An arginine on a β-strand, with aromatic and acidic residues nearby, marks the binding site on the target, small ribosomal subunit protein bS16 from Gammaproteobacteria. The binder is an antibody Fv, numbered sequentially along each chain. All structures and binding changes described here are computational predictions, not experimental observations.

Target sequence: MVTIRLSRGGSKKNPFYQIVVADIRSKRDGRYIERLGFYNPTAKGGEIPLRIDRERADYWISQGAQPTDRAKQLLKQAASEAVAA

Starting Fv: VH: EVQLQESGPSLVKPSQTLSLTCSVTGDSVAYGEWSWIRKFPGNKLEYMGYINYDGYTWYHPSLKSRISITRDTSKNQYYLQLNSVTTEDTATYYCARGKLDYWGQGTSVTVSS VL: DIVLTQSPATLSVTPGDSVSLSCRASQSVFPLLHWYQQKSHESPRLLIKYASTLASGIPSRFSGSGSGTDFTLSINSVETEDFGMYFCQQDLGGRATFGGGTKLEIK

In the starting model, heavy-chain Glu33 forms a salt bridge with that arginine, target Arg35. Heavy-chain Tyr31 and Tyr53 rest against target Phe38 and Phe16, respectively, while the light chain meets target Tyr32, Ile33, Glu34, Arg56 and Tyr59. Each mutant is compared with the baseline, the best design up to that point.

## Light-chain position 30

With light-chain p.Phe30Asn, predicted affinity is much lower, and the substitution is dropped. This CDR-L1 phenylalanine has no persistent target contact in the baseline, and the mutant yields no reliable binding pose, so the contacts do not explain the loss.

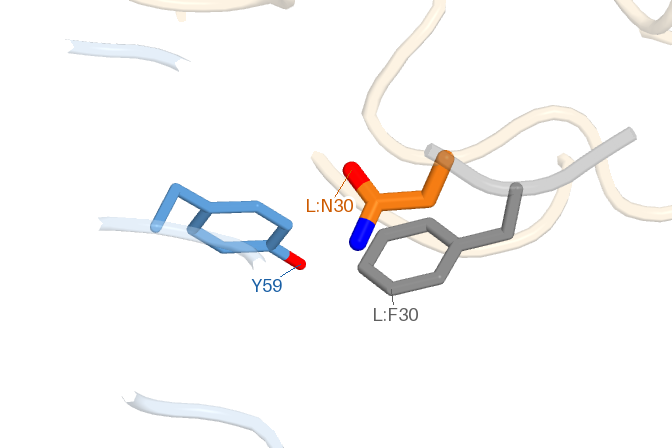
Light-chain p.Phe30Asn is shown with target Tyr59, with the old side chain in gray, the new one in orange and the target in blue. Only one of the repeated predictions is pictured each time, with dashes for its possible hydrogen bonds; the description keeps to bonds found in a majority of the models.

## Heavy-chain positions 31, 53 and 54

Combining heavy-chain p.Tyr31Phe, p.Tyr53Ile and p.Asp54Glu sharply decreases predicted affinity. In the baseline, heavy-chain Tyr31, Tyr53 and Asp54 hydrogen-bond to the backbone of target Ile48, Gln18 and Gly10, respectively. Removing both hydroxyls and lengthening the acid could disrupt these bonds, but the mutant cannot be placed reliably and no single cause can be identified.

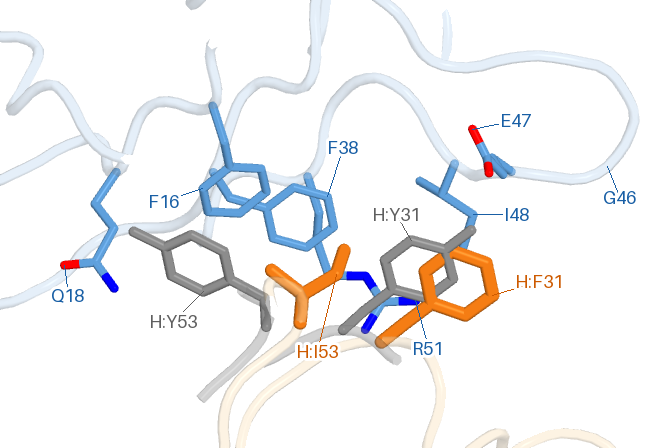
Heavy-chain p.Tyr31Phe and p.Tyr53Ile are shown with target Phe16, Gln18, Phe38 and Ile48.

## Heavy-chain positions 52 and 56

The mutant carrying heavy-chain p.Asn52Tyr and p.Tyr56Asp is predicted to bind better and becomes the baseline. In CDR-H2, Asn52 only grazes target Gln18 and Arg35, whereas tyrosine packs against both and against target Phe16. Heavy-chain Asp56 makes marginal contact where tyrosine made none consistently. Heavy-chain Tyr53 and Asp54 also gain hydrogen bonds to target Asn40 and Gln18, respectively. Fuller packing plausibly helps, although the substitutions are not separated here.

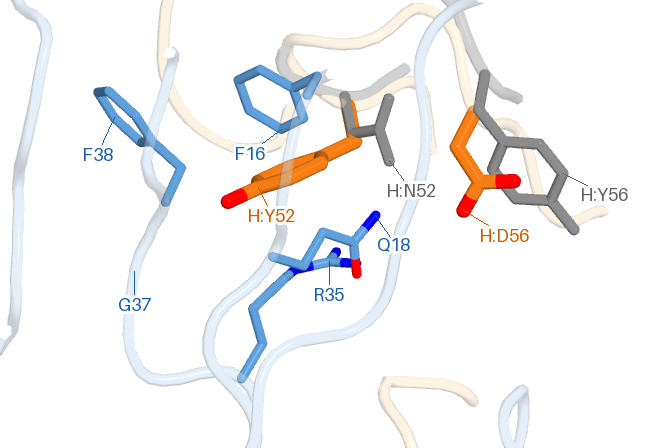
Heavy-chain p.Asn52Tyr and p.Tyr56Asp are shown with target Phe16, Gln18 and Arg35.

## Light-chain position 50

Computed binding goes down steeply with light-chain p.Tyr50Glu, so tyrosine stays. The CDR-L2 ring lies against Arg56 in a target helix. Glutamate could in principle pair with that arginine, but no dependable pose emerges, suggesting that a broad aromatic face matters more here than opposite charge.

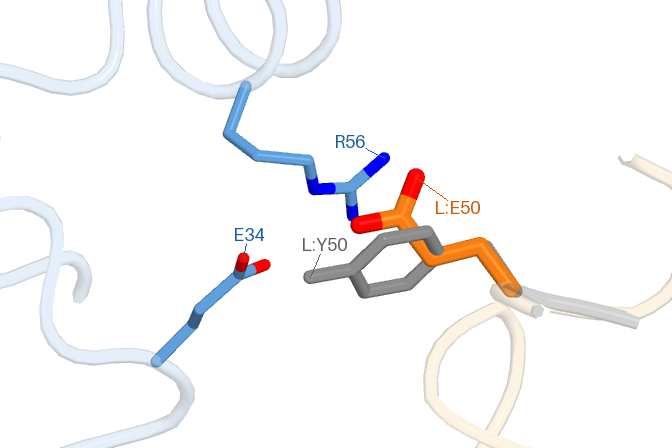
Light-chain p.Tyr50Glu, overlaid on the earlier design's pose, is shown with target Glu34 and Arg56.

## Heavy-chain position 53 and light-chain positions 31 and 93

Heavy-chain p.Tyr53Asp with light-chain p.Pro31Leu and p.Gly93Asp ranks far worse and is discarded. In the baseline, heavy-chain Tyr53 covers target Phe16 and Phe38, light-chain Pro31 meets target Tyr59, and the light-chain Gly93 backbone hydrogen-bonds to target Tyr32 and Ile33. The mutant's placement is uncertain. Either a charge against the phenylalanines or altered light-chain loop geometry could be responsible.

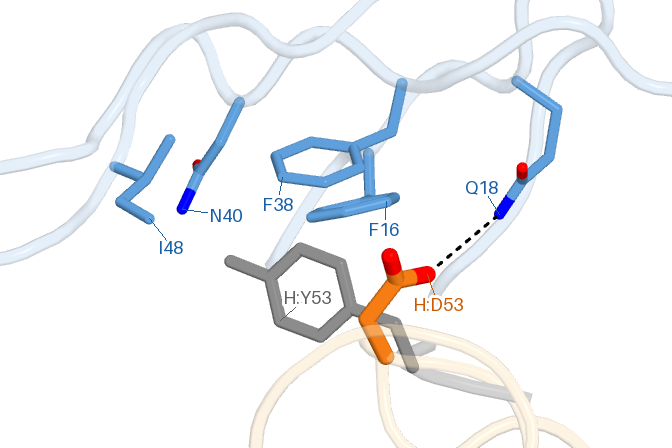
Heavy-chain p.Tyr53Asp is shown with target Phe16, Phe38 and Asn40.

## Heavy-chain positions 50 and 52

Together, heavy-chain p.Tyr50Phe and p.Tyr52Phe give much lower predicted affinity, and both tyrosines are retained. Heavy-chain Phe52 still meets target Arg35 but no longer packs against Phe16 or Gln18. Heavy-chain position 50 loses its faint contact with target Tyr32, and heavy-chain Asp54 its hydrogen bond to target Gln18. Only the hydroxyls are removed, so one or both may help position CDR-H2.

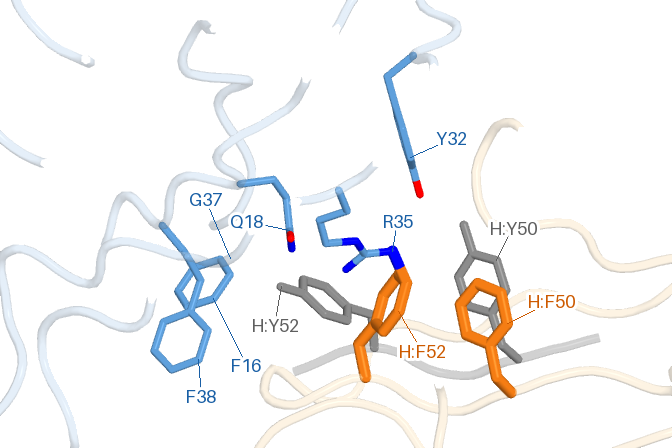
Heavy-chain p.Tyr50Phe and p.Tyr52Phe are shown with target Phe16, Gln18, Tyr32 and Arg35.

## Heavy-chain position 30

Heavy-chain p.Ala30Arg increases predicted affinity and is carried forward. The CDR-H1 alanine makes no steady contact, while arginine reaches Glu47 in a target loop, packing against it and forming a salt bridge. This added charge pair is the likely source of the gain.

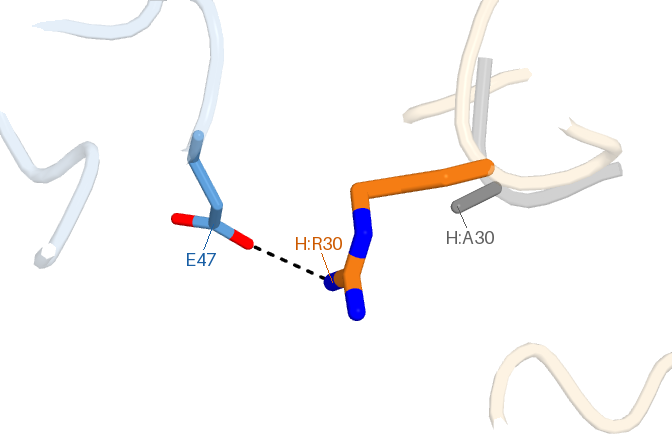
Heavy-chain p.Ala30Arg is shown with target Glu47.

## Heavy-chain positions 33 and 52

With heavy-chain p.Glu33Asp and p.Tyr52Glu, the Fv is predicted to bind worse, and the baseline stands. Both new acids form salt bridges with target Arg35, and heavy-chain Glu52 hydrogen-bonds to target Gln18. However, the tyrosine's packing on target Phe16 and its hydrogen bond to the target Gly37 backbone disappear. Extra charge pairing apparently does not compensate, though the shorter acid at position 33 may also contribute.

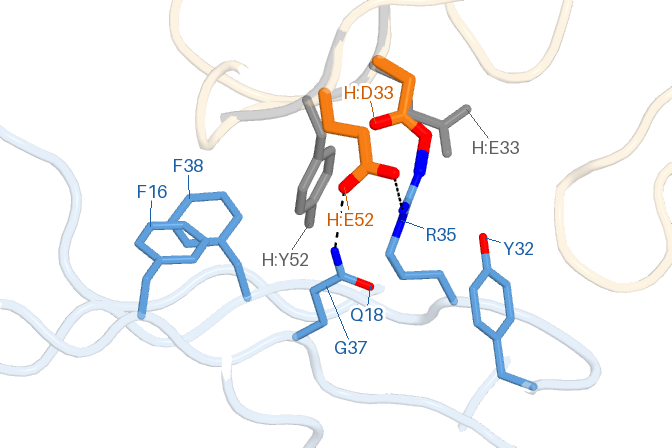
Heavy-chain p.Glu33Asp and p.Tyr52Glu are shown with target Phe16, Gln18, Arg35 and Gly37.

## Heavy-chain position 52

The reversion heavy-chain p.Tyr52Asn ranks worse and is not kept. Asparagine only brushes target Gln18, giving up the tyrosine's contacts with target Phe16, Arg35 and Gly37, and neighboring heavy-chain Tyr53 loses its hold on target Asn40. This isolated change supports a role for Tyr52 in the earlier gain, probably through both direct packing and positioning of its neighbor.

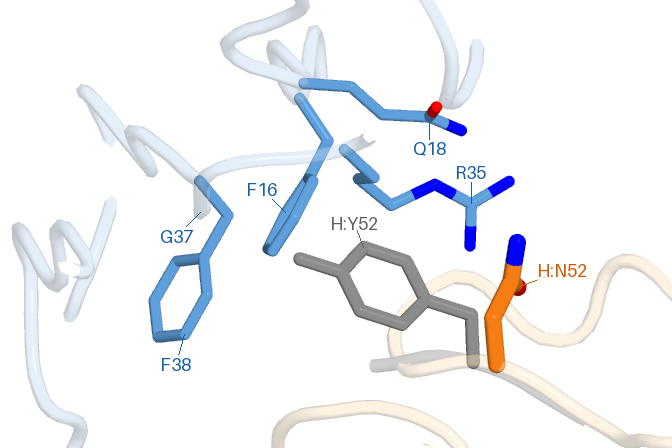
Heavy-chain p.Tyr52Asn is shown with target Phe16, Gln18, Arg35 and Gly37.

## Heavy-chain positions 33 and 50

Predicted affinity decreases with heavy-chain p.Glu33Gln and p.Tyr50Gln, leaving the baseline unchanged. Neither glutamine engages the target consistently. The salt bridge from heavy-chain Glu33 to target Arg35 is gone, as are the light contacts of heavy-chain Tyr50 with target Tyr32 and Arg35. Neutralizing the arginine's partner is a plausible cause, but cannot be separated from removing the ring.

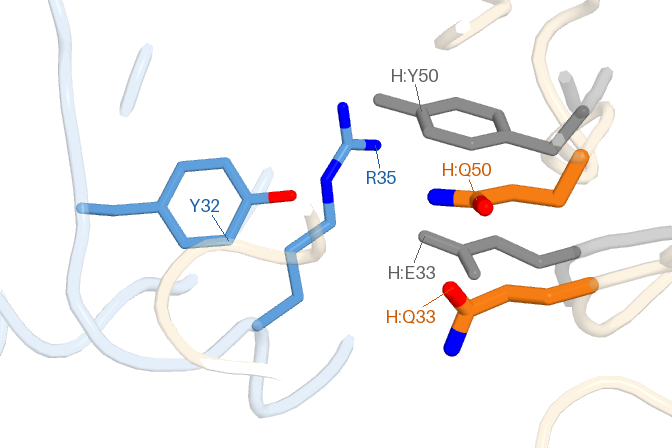
Heavy-chain p.Glu33Gln and p.Tyr50Gln are shown with target Tyr32 and Arg35.

## Heavy-chain position 31

The heavy-chain p.Tyr31Arg mutant is predicted to bind far worse and is set aside. Tyrosine packs against target Phe38, Glu47, Ile48 and Arg51 and hydrogen-bonds to the Ile48 backbone. Arginine keeps only the Ile48 packing and brings positive charge close to target Arg51. Heavy-chain Arg30 also loses its salt bridge. Lost packing and charge repulsion probably act together.

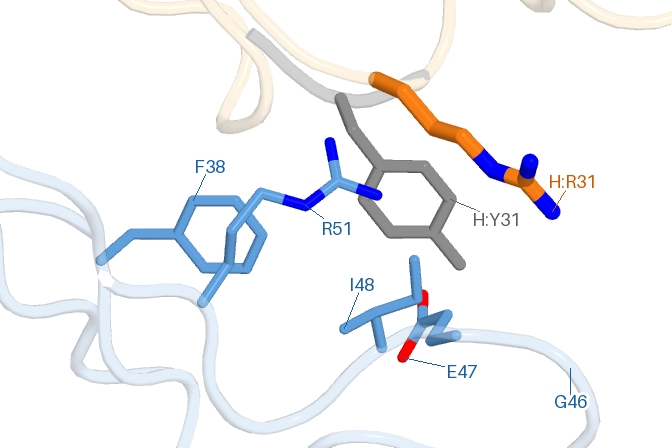
Heavy-chain p.Tyr31Arg is shown with target Phe38, Glu47, Ile48 and Arg51.

## Heavy-chain positions 32 and 54 and light-chain position 94

For heavy-chain p.Gly32Ser and p.Asp54Leu with light-chain p.Gly94Asn, computed binding goes up, and all three enter the baseline. Heavy-chain Leu54 gives up the aspartate's hydrogen bond to target Gln18 but packs against target Asn14 as well as Phe16, whose ring suits a nonpolar neighbor. In CDR-L3, Asn94 packs against and hydrogen-bonds to target Tyr32, which glycine only skimmed. Heavy-chain Ser32 makes slight contact with target Arg51. The individual contributions are unresolved.

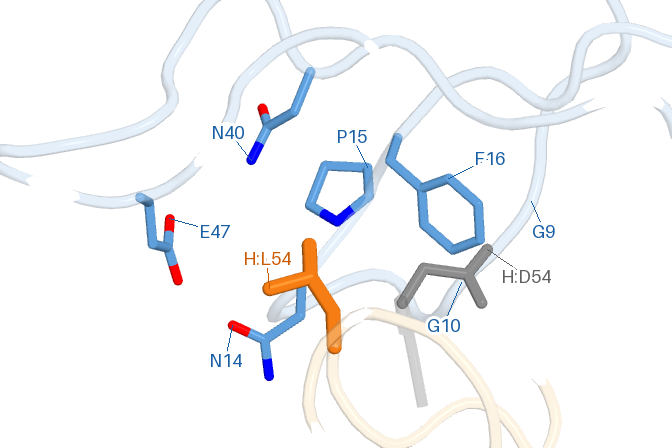
Heavy-chain p.Asp54Leu is shown with target Asn14, Pro15 and Phe16.

## Heavy-chain position 53 and light-chain position 91

Heavy-chain p.Tyr53Lys plus light-chain p.Asp91Gly lowers predicted affinity, and neither is adopted. Lysine still lies against target Phe16 and Phe38 but loses the tyrosine's packing and hydrogen bond with target Asn40. Light-chain position 91 remains marginal to target Ile33, yet light-chain Asn94 loses its hydrogen bond to target Tyr32. Either loss could account for the result.

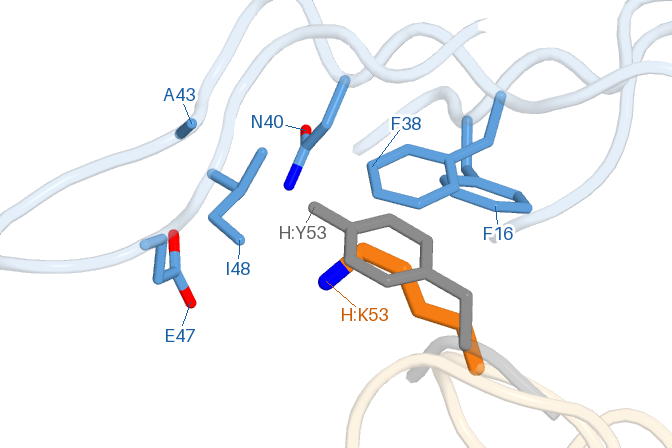
Heavy-chain p.Tyr53Lys is shown with target Phe16, Phe38 and Asn40.

## Heavy-chain positions 31, 50 and 56

The combination of heavy-chain p.Tyr31Trp, p.Tyr50Ser and p.Asp56Leu ranks worse than the baseline, which is retained. Tryptophan meets target Gly46 and Glu47 but loses Phe38 and the hydrogen bond to Ile48, suggesting that the larger ring sits differently. Serine lacks the hydrogen bond that heavy-chain Tyr50 now makes to target Arg35, and leucine keeps the aspartate's contact with target Phe16 but not Gly10. Any of these may contribute.

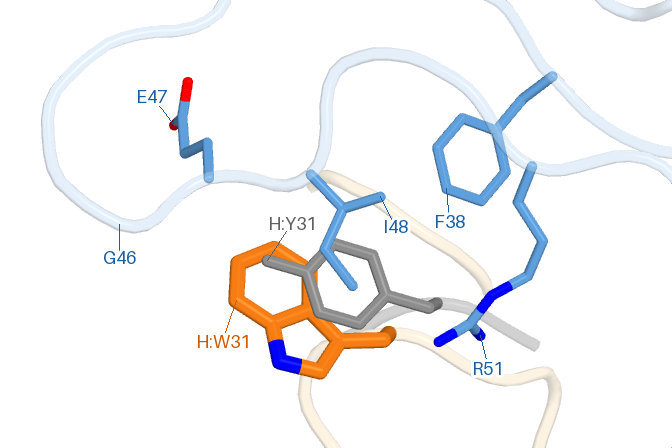
Heavy-chain p.Tyr31Trp is shown with target Phe38, Gly46, Glu47 and Ile48.

## Heavy-chain position 50

Predicted affinity is much lower with heavy-chain p.Tyr50Ala alone, so tyrosine remains. Its hydrogen bond to target Arg35 vanishes, heavy-chain Glu33 stops packing against that arginine, and heavy-chain Tyr52 leaves target Phe16. Tyr50 thus appears to organize its neighbors, consistent with the losses in the mutants carrying phenylalanine, glutamine or serine here.

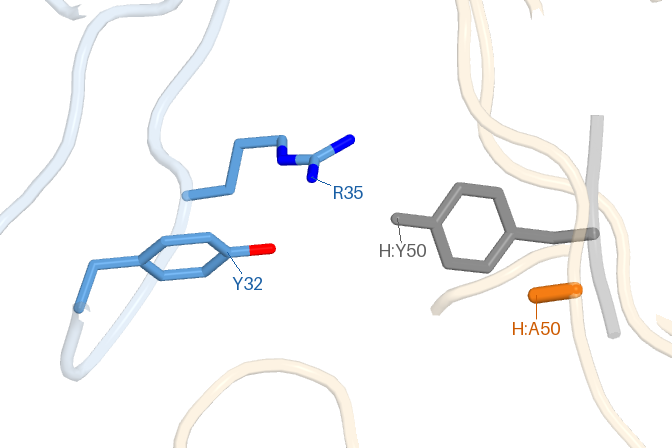
Heavy-chain p.Tyr50Ala is shown with target Tyr32 and Arg35.

## Light-chain position 92

Light-chain p.Leu92Ile leaves predicted affinity essentially unchanged, and the baseline keeps leucine. Both side chains pack against target Ile33, so this hydrophobic contact seems to tolerate either branching pattern.

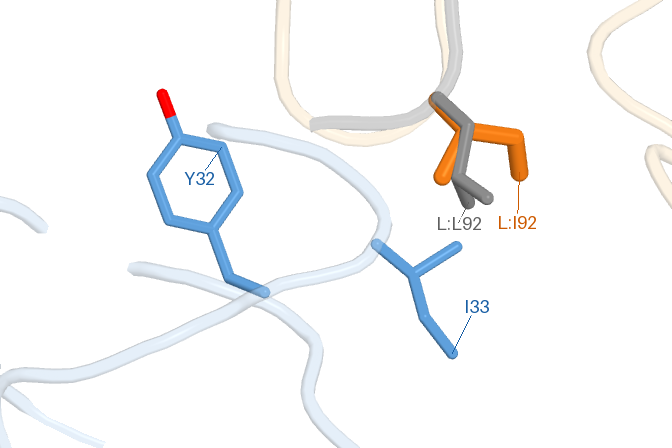
Light-chain p.Leu92Ile is shown with target Tyr32 and Ile33.

## Heavy-chain positions 30, 52 and 54

Computed binding goes down with heavy-chain p.Arg30Ala, p.Tyr52Ala and p.Leu54Gly, and the mutant is not retained. The salt bridge to target Glu47 is lost, and close packing against target Asn14, Phe16 and Arg35 fades or disappears. The small side chains presumably leave this surface uncovered, in line with the single substitutions at positions 30 and 52.

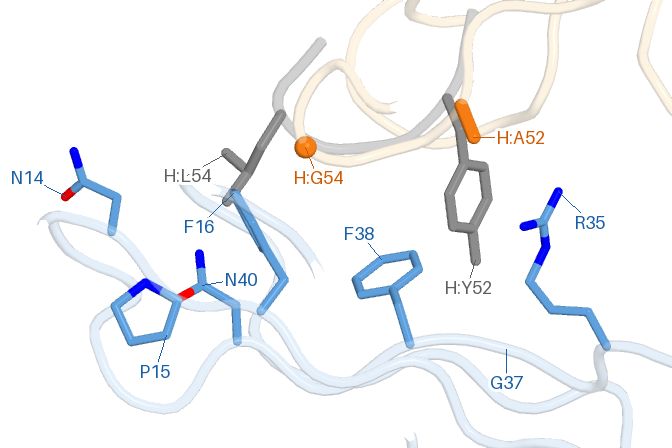
Heavy-chain p.Tyr52Ala and p.Leu54Gly are shown with target Asn14, Phe16 and Arg35.

## Final design and target preferences

The best design carries heavy-chain p.Ala30Arg, p.Gly32Ser, p.Asn52Tyr, p.Asp54Leu and p.Tyr56Asp and light-chain p.Gly94Asn. It ranks far better than the starting Fv, and its interface is modelled with confidence.

Final Fv: VH: EVQLQESGPSLVKPSQTLSLTCSVTGDSVRYSEWSWIRKFPGNKLEYMGYIYYLGDTWYHPSLKSRISITRDTSKNQYYLQLNSVTTEDTATYYCARGKLDYWGQGTSVTVSS VL: DIVLTQSPATLSVTPGDSVSLSCRASQSVFPLLHWYQQKSHESPRLLIKYASTLASGIPSRFSGSGSGTDFTLSINSVETEDFGMYFCQQDLGNRATFGGGTKLEIK

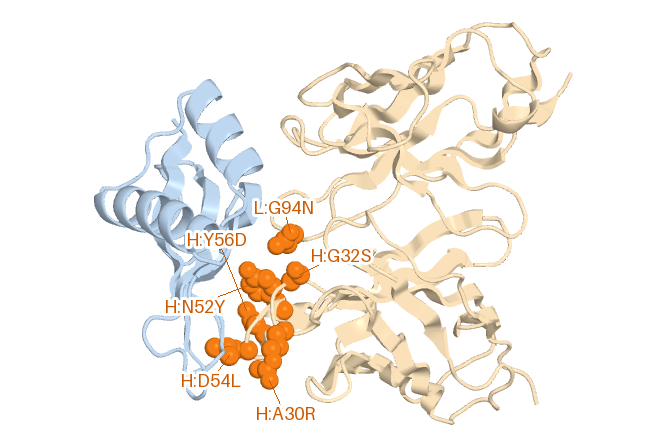
The final complex is shown with the target in pale blue, the binder in pale orange and the side chains that differ from the start as orange spheres.

The predictions favor tyrosines at heavy-chain positions 31, 50, 52 and 53, packing or hydrogen-bonding across target Phe16, Arg35, Phe38, Asn40 and Ile48. Single substitutions support the first three. The preferred charge pairs join heavy-chain Arg30 to target Glu47 and, with less direct evidence, heavy-chain Glu33 to target Arg35. The final model also pairs heavy-chain Lys99 with target Asp53, a contact not probed by substitution.

On the light chain, the predictions favor aromatic residues at position 50, against target Arg56, and position 30, which in the final model meets target Ile33 and Trp60. Leucine or isoleucine at position 92 suits target Ile33. Nonpolar heavy-chain Leu54 beside target Phe16 and polar light-chain Asn94 beside target Tyr32 are supported only as part of a combination.

The predictions disfavor positive charge at heavy-chain position 31 near target Arg51, small side chains at heavy-chain positions 50 and 52, and trading an interface tyrosine for an acid, even beside a target arginine.